The target is the Tat pathway signal protein from Helicobacter.

Target sequence: MGNFSRRKFLKSTALSALSVSALGAIEIPETQPITLTYFIQDTQVGINSPFQADKTLYINGDISDIYAELKQAFSEGALVGSVSSATTFFVLSTMAKDYGMRVAYKTKFDNAYAWILAPKGVRI

Starting minibinder: MSKREKILALMEDFRKFYEKVLKRLEREHKAGEPEVADVEVFRKMFKEAIRNFRRGMKKFRKQL

Backbone model:
């Protein structure tokens, strides 16, 4: 049978899990994949996002074009991430500190850094 | 606050922010922090970012 039959079976399994989860299982034991509010795509870096995100903001080497949007995002405690140069990470981690944000994740990714900024106290 | 005053405030805020970034970079470089190993590359990109921001704000002001 094709992949569609397996997806229907998983939907039925999800209904069974939903019954168990209505008793509390879904709401407690599983960590869901994190979804960023914003992913910042730098056209000079050219690496596709490894993160799920509600919206993508675009830059071309520096954050000047999205500065006002970033101020708003950080003031709202939005989850912001990127795959960027060390320089861009340094700039944005500095900005985020002024809004009670922290570096929640950072790793070497290809020739750049993959990272997430989140409010202090928010686990990802 | 008028639109012009908001634009000027944003320009000043961006300049102050990037000056803060440069001060942090210089402090961490003096302290030997490894993530800021290439200060001169950063300084060039920093100057370019400020130029790009000023250019964009100047163009925006002319349209008001």
């Amino acid at each position: 049978m094709g992949n569609f039959s397996r997806r229907k079976f998983l939907k039925s399994t999800a209904l069974s899990a939903l019954s168990v989860s209505a008793l509390g299982a879904i709401e407690i034991p599983e960590t869901q994949p994190i979804t960023l509010t914003y992913f910042i795509q730098d056209t000079q870096v050219g690496i596709n996002s490894p993160f799920q995100a509600d919206k993508t903001l675009y830059i071309n080497g520096d954050i000047s074009d999205i500065y006002a949007e970033l101020k708003q995002a950080f003031s709202e405690g939005a989850l912001v991430g990127s795959v960027s140069s060390a320089t861009t990470f340094f700039v944005l981690s500095t900005m985020a500190k002024d809004y009670g944000m922290r570096v929640a994740y950072k790793t070497k990714f290809d020739n750049a850094y993959a990272w997430i900024l989140a409010p202090k106290g928010v686990r990802i | 606050m008028s639109k012009r005053e908001k634009i000027l405030a944003l320009m000043e805020d961006f300049r102050k922010f990037y000056e803060k970034v440069l001060k942090r970079l210089e402090r961490e470089h003096k302290a030997g922090e490894p993530e800021v190993a290439d200060v001169e590359v950063f300084r060039k990109m920093f100057k370019e970012a400020i130029r790009n921001f000023r250019r964009g704000m100047k163009k925006f002001r002319k349209q008001l």

All structures and binding outcomes here come from computational prediction, and none has been measured experimentally.

The first design puts lysine in place of the binder's Glu26 and aspartate in place of Glu28, and predicted affinity is essentially unchanged. Both sit in the first helix, where position 26 makes no lasting contact with the target before or after. Glu28 rests against the target's Phe90, which the shorter aspartate only grazes. The starting sequence remains the baseline, the best design so far.

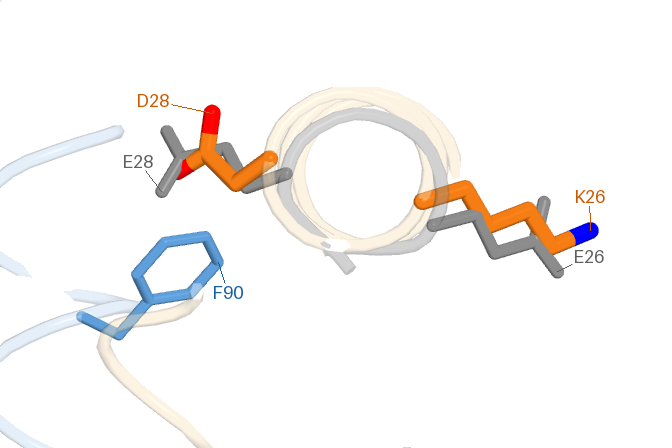
Aspartate in place of Glu28 and lysine in place of Glu26, with the target's Phe90; old side chains are gray, new ones orange and target residues blue. In every panel, a dashed line is a polar contact in that particular model; the description keeps to bonds found in a majority of the models.

With leucine in place of Phe14 and isoleucine in place of Ala49, predicted affinity is much higher. Leu14, in the first helix, keeps the phenylalanine's contacts with the target's Ser64 and Tyr67. In the second helix, positions 49 and 52 leave the target's Asp62 and Phe53 leaves Ser64 and Tyr67, while Phe42 and Phe46 pick up the target's Ala86 and Phe90, respectively. That helix may be settling into a better position, though neither change can be credited alone. Both go into the new baseline.

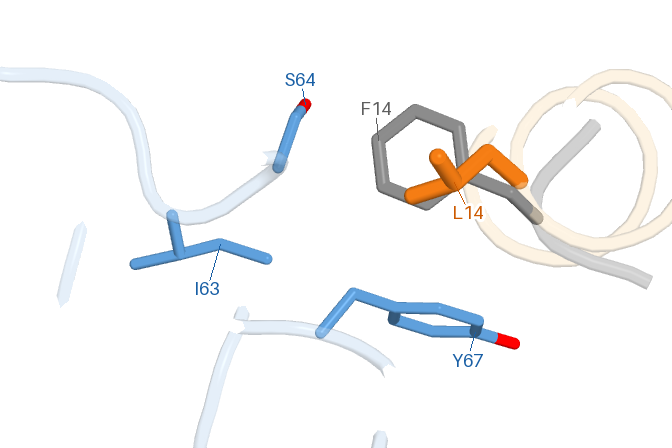
Leucine in place of Phe14, beside the target's Ile63, Ser64 and Tyr67.

Phenylalanine in place of Leu10, together with tryptophan in place of Glu35, gives a poorer predicted binder. Leu10, early in the first helix, lies against the target's Tyr67, whereas the new ring only brushes it and Ser64. In the binder's loop, position 35 trades a salt bridge to the target's Lys106 for contact with Phe90. The binder's Val36 loses Phe90, and its Asp13 loses a hydrogen bond to Tyr67. Either change could be responsible, and neither is kept.

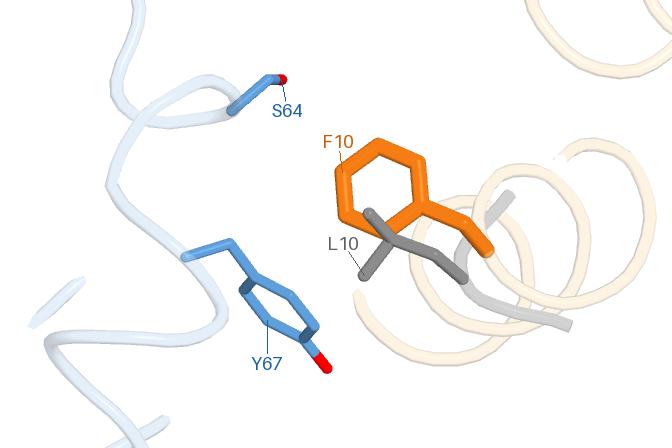
Phenylalanine in place of Leu10, with the target's Ser64 and Tyr67.

A design with tryptophan in place of Leu25 ranks far worse than the baseline. Either side chain reaches the target's Phe90 from the first helix, but the binder's Tyr18, Val36 and Phe42 now lose their respective contacts with Val91, Phe90 and Ala86. New contacts with the target's Ser64 and Ala68 do not compensate. The bulky indole probably disturbs the way neighbouring side chains fit around Phe90.

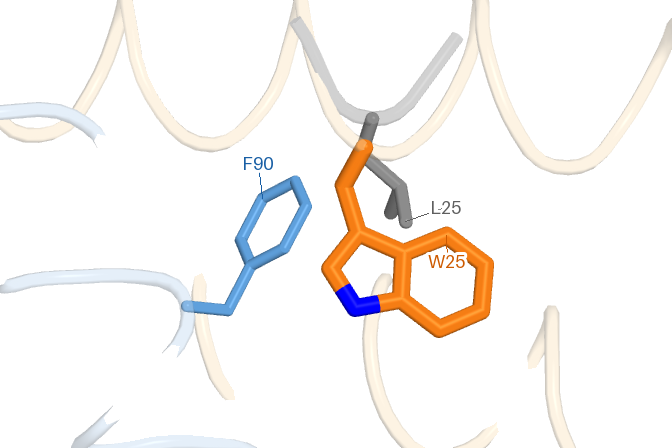
Tryptophan in place of Leu25, next to the target's Phe90.

Putting tyrosine in place of Asp13 and tryptophan in place of Phe17 makes predicted affinity much lower. In the baseline, Asp13 hydrogen-bonds to the target's Tyr67 and pairs with Lys71, while Phe17, a helical turn along, sits among the target's Tyr67, Val91, Thr94 and Met95. The variant cannot be placed reliably, so its contacts are unknown. Removing a charge pair while enlarging a well-surrounded ring is a plausible cause.

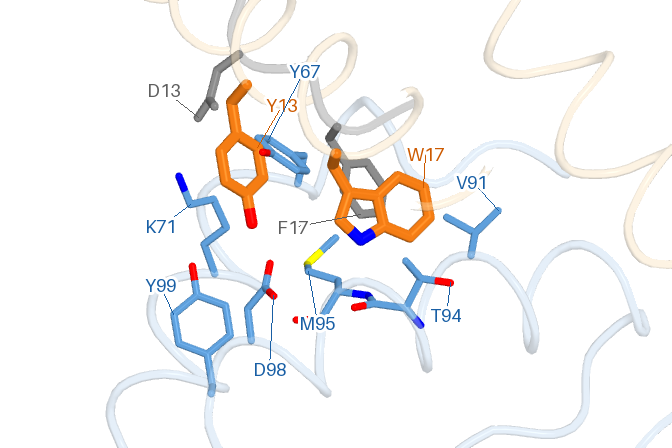
Tyrosine in place of Asp13 and tryptophan in place of Phe17, overlaid on the baseline's pose, with target residues including Tyr67, Lys71, Val91 and Met95.

Next come arginine in place of Lys20 and isoleucine in place of Leu25, and the design is a much poorer predicted binder. Arg20 keeps the salt bridge to the target's Asp98 but not the lysine's contact with Thr94, and Ile25 still meets Phe90. The binder's Tyr18 and Val21 both come off Val91, and its Arg24 loses a hydrogen bond to the Phe90 backbone. Charge and hydrophobicity are preserved, so shape may be the issue: arginine has a broader tip, and isoleucine branches close to the helix backbone.

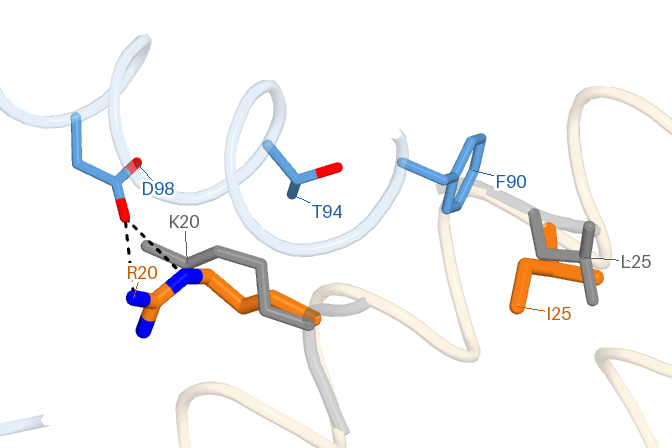
Arginine in place of Lys20 and isoleucine in place of Leu25, with the target's Phe90, Thr94 and Asp98.

Tyrosine in place of Arg24 lowers predicted affinity sharply. From the first helix, the arginine lies along the target's Phe90 and Thr94 and hydrogen-bonds to Ser93, Thr94 and the backbone of Phe90. Tyrosine preserves the packing but none of those bonds. A single hydroxyl cannot replace the several donors of a guanidinium group, and that network seems to outweigh any repulsion between arginine and the target's nearby Lys97.

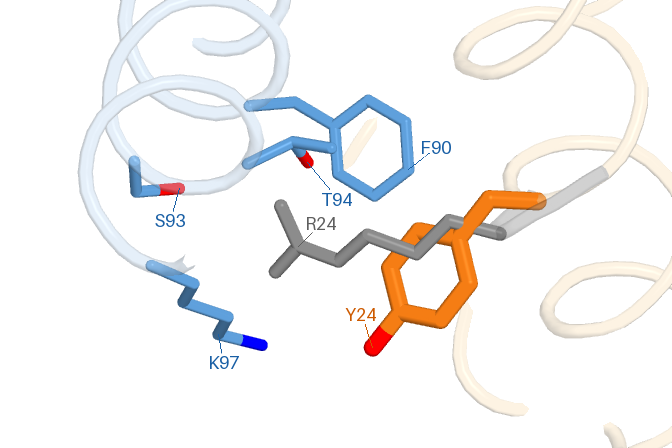
Tyrosine in place of Arg24, among the target's Phe90, Ser93, Thr94 and Lys97.

With methionine in place of Tyr18, the design ranks far worse. The tyrosine, midway along the first helix, leans on the target's Val91, while methionine makes only glancing contact with Ile63. Farther away, the binder's Arg24 loses its bond to Ser93 and its Phe46 loses Phe90. A rigid ring may brace this part of the interface in a way that a flexible chain cannot.

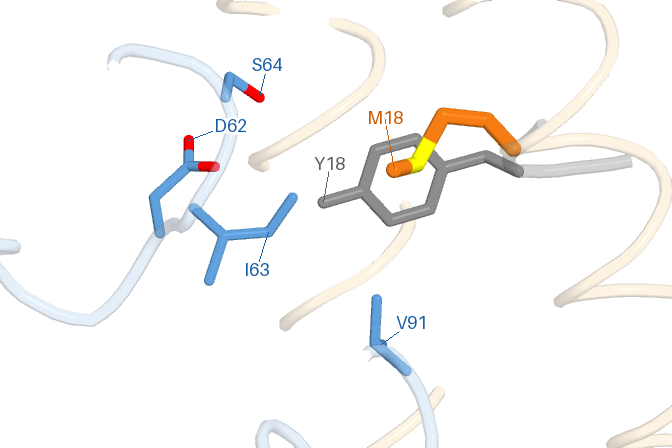
Methionine in place of Tyr18, with the target's Asp62, Ile63, Ser64 and Val91.

Combining asparagine in place of Leu14 with isoleucine in place of Phe17 yields a much poorer predicted binder. The original residues both touch the target's Tyr67, and Phe17 also reaches Val91, Thr94 and Met95. No trustworthy arrangement of the new complex emerges. A polar amide and a smaller branched side chain would presumably cover this largely nonpolar surface less well, but their effects cannot be separated.

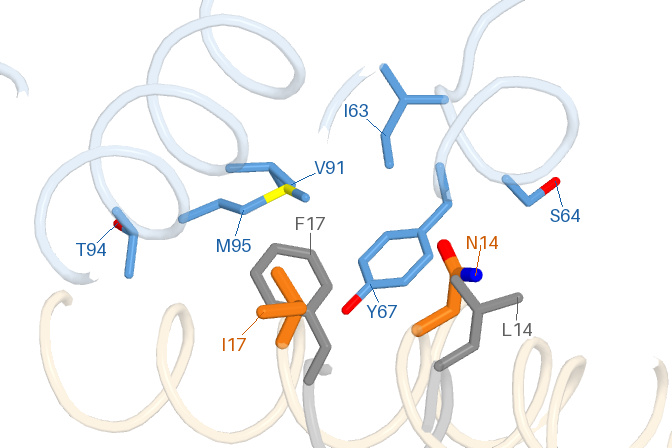
Asparagine in place of Leu14 and isoleucine in place of Phe17, with target residues including Ser64, Tyr67, Val91 and Met95.

When the binder has lysine in place of Leu10 and phenylalanine in place of Tyr18, predicted affinity is lower. Phe18 contacts the target's Val91 as tyrosine does. Lys10, however, finds no stable partner, so the leucine's contact with the target's Tyr67 disappears, as does the hydrogen bond to it from the binder's Asp13. The contacts point toward position 10, although a cost from removing the Tyr18 hydroxyl cannot be excluded.

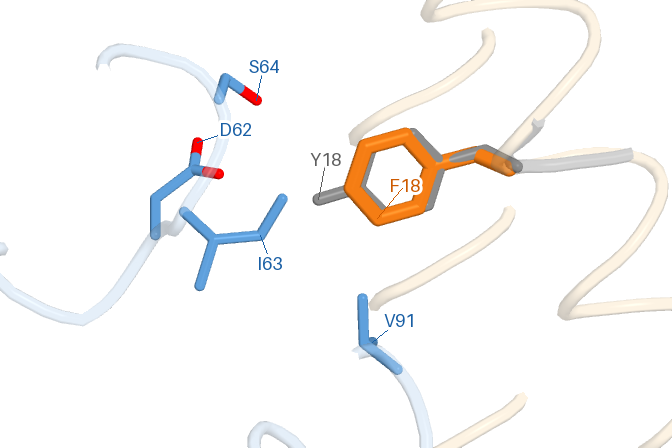
Phenylalanine in place of Tyr18, with the target's Asp62, Ile63, Ser64 and Val91.

The design carrying phenylalanine in place of Leu14 and leucine in place of Arg43 ranks worse. The restored Phe14 touches the target's Tyr67 but misses Ser64, and the binder's Asp13, Phe17 and Tyr18 lose packing against Tyr67, Thr94 and Val91, respectively. Position 43, in the second helix, has no consistent target contact with either side chain. This suggests that leucine suits position 14 better, though the second change could act indirectly.

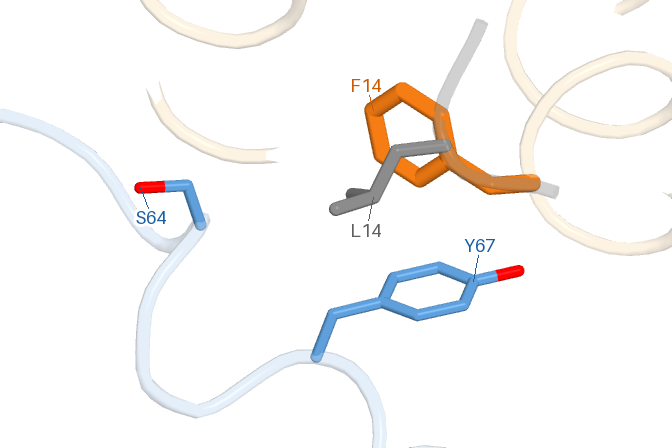
Phenylalanine in place of Leu14, beside the target's Ser64 and Tyr67.

On its own, tyrosine in place of Asp13 gives much lower predicted affinity. The new residue still packs against the target's Tyr67 and hydrogen-bonds to it, but being neutral it cannot form the salt bridge to Lys71. The binder's Leu10, Leu14 and Val21 also lose contacts. Lost charge and added bulk may both contribute, and the change evidently carries a large penalty even without the tryptophan at 17 that accompanies it earlier.

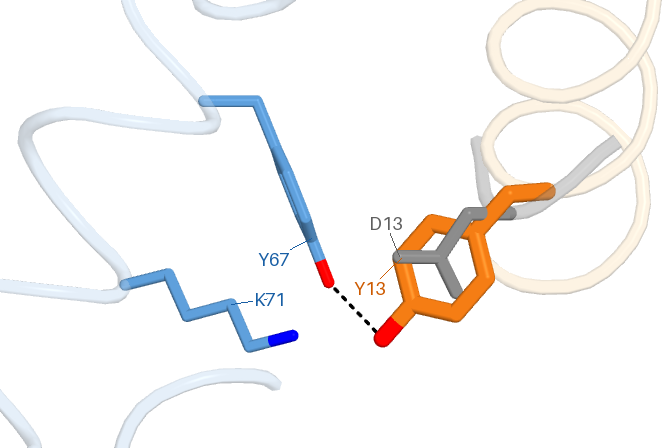
Tyrosine in place of Asp13, with the target's Tyr67 and Lys71.

Isoleucine in place of Phe46 leaves the design ranking about level with the baseline. From the second helix, the phenylalanine reaches the target's Thr87, Phe90 and Val91, and isoleucine holds on to none of them. Meanwhile the binder's Tyr18 swaps Val91 for hydrogen bonds to Asp62 and Ser64, and its Glu28 settles against Phe90, which may offset the loss. Phe46 appears replaceable, but it stays in the baseline.

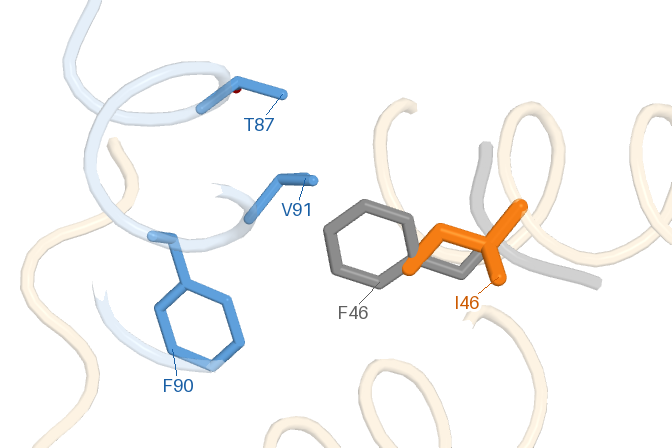
Isoleucine in place of Phe46, with the target's Thr87, Phe90 and Val91.

Taken alone, phenylalanine in place of Leu10 makes little difference to predicted affinity and is not kept. The ring takes over the leucine's contact with the target's Tyr67, and the binder's Asp13 loses its hydrogen bond there at no evident net cost. The earlier penalty for pairing this change with tryptophan in place of Glu35 therefore probably comes from the tryptophan, or from the combination.

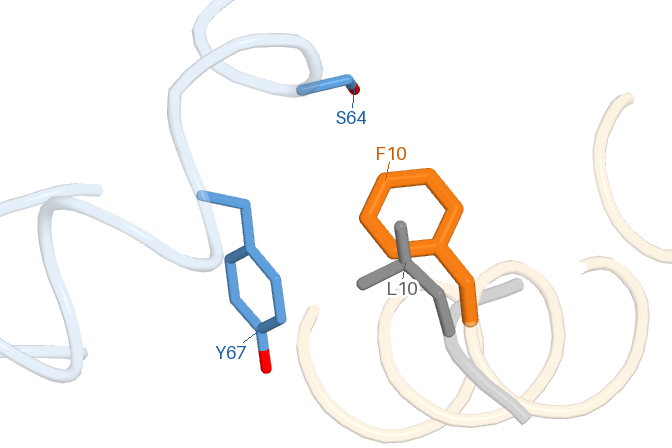
Phenylalanine in place of Leu10, beside the target's Ser64 and Tyr67.

Phenylalanine in place of Val21 plus tryptophan in place of Glu35 produces a far poorer predicted binder. In the baseline, Val21 tucks against the target's Phe90, Val91 and Thr94, and Glu35 pairs with Lys106. The variant's placement is too uncertain to read contacts from. Since the drop exceeds that of the other design with Trp35, a reasonable guess is that a ring does not fit the space valine occupies.

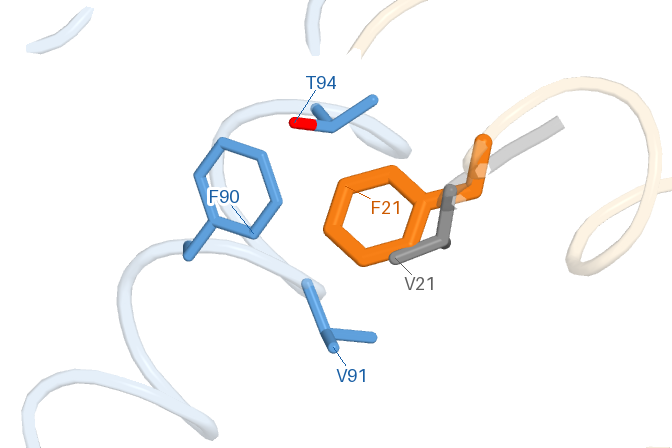
Phenylalanine in place of Val21, with the target's Phe90, Val91 and Thr94.

With aspartate in place of Glu28 as the only change, predicted affinity is higher, and this becomes the baseline. Glu28 just skims the target's Phe90 and Lys97, Asp28 skims only Phe90, and the binder's Val21 loses contact with Val91. These contacts do not explain the gain. The same change brings no benefit alongside Lys26 in the starting sequence, so its effect seems to depend on the rest of the binder.

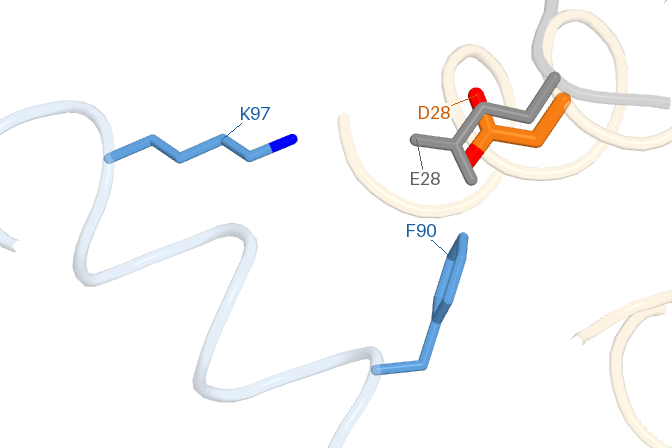
Aspartate in place of Glu28, with the target's Phe90 and Lys97.

That design is the best overall, carrying leucine in place of Phe14, aspartate in place of Glu28 and isoleucine in place of Ala49. It ranks far better than the start, and its interface is predicted with confidence.

Final sequence: MSKREKILALMEDLRKFYEKVLKRLERDHKAGEPEVADVEVFRKMFKEIIRNFRRGMKKFRKQL

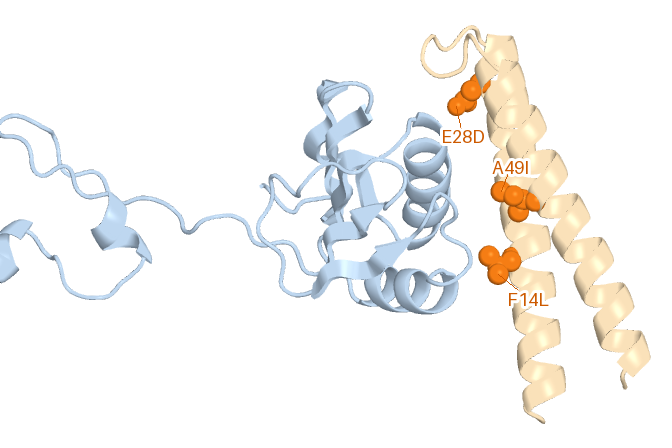
The whole final complex, with the target pale blue, the binder pale orange and the side chains that differ from the start as orange spheres.

For this target, the predictions favor a binder helix that lays closely fitted hydrophobic side chains across the target's Tyr67, Phe90, Val91, Thr94 and Met95. On the binder, that means leucine or phenylalanine at 10, leucine at 14 and 25, phenylalanine at 17, an aromatic ring at 18 and a small residue such as valine at 21. The evidence for 14, 17 and 21 comes only from paired changes. The binder's Val36, Phe42 and Met45 extend the contact over the target's Ala86, Thr87 and Phe90, while position 46 tolerates isoleucine.

The predictions also favor keeping the binder's polar partners around that patch: most clearly Asp13 for the target's Lys71 and Arg24 for its Ser93, Thr94 and Phe90 backbone, and less certainly Lys20 for its Asp98 and Glu35 for its Lys106. Asp28 is preferred at the binder's edge, and Ile49 is supported only in company with Leu14. The things to avoid are bigger rings at 17, 21 or 25, polar residues at 10 or 14, and aromatics in place of the charged residues at 13, 24 or 35. Even conservative changes deserve caution, since arginine at 20 with isoleucine at 25 leaves predicted affinity much lower.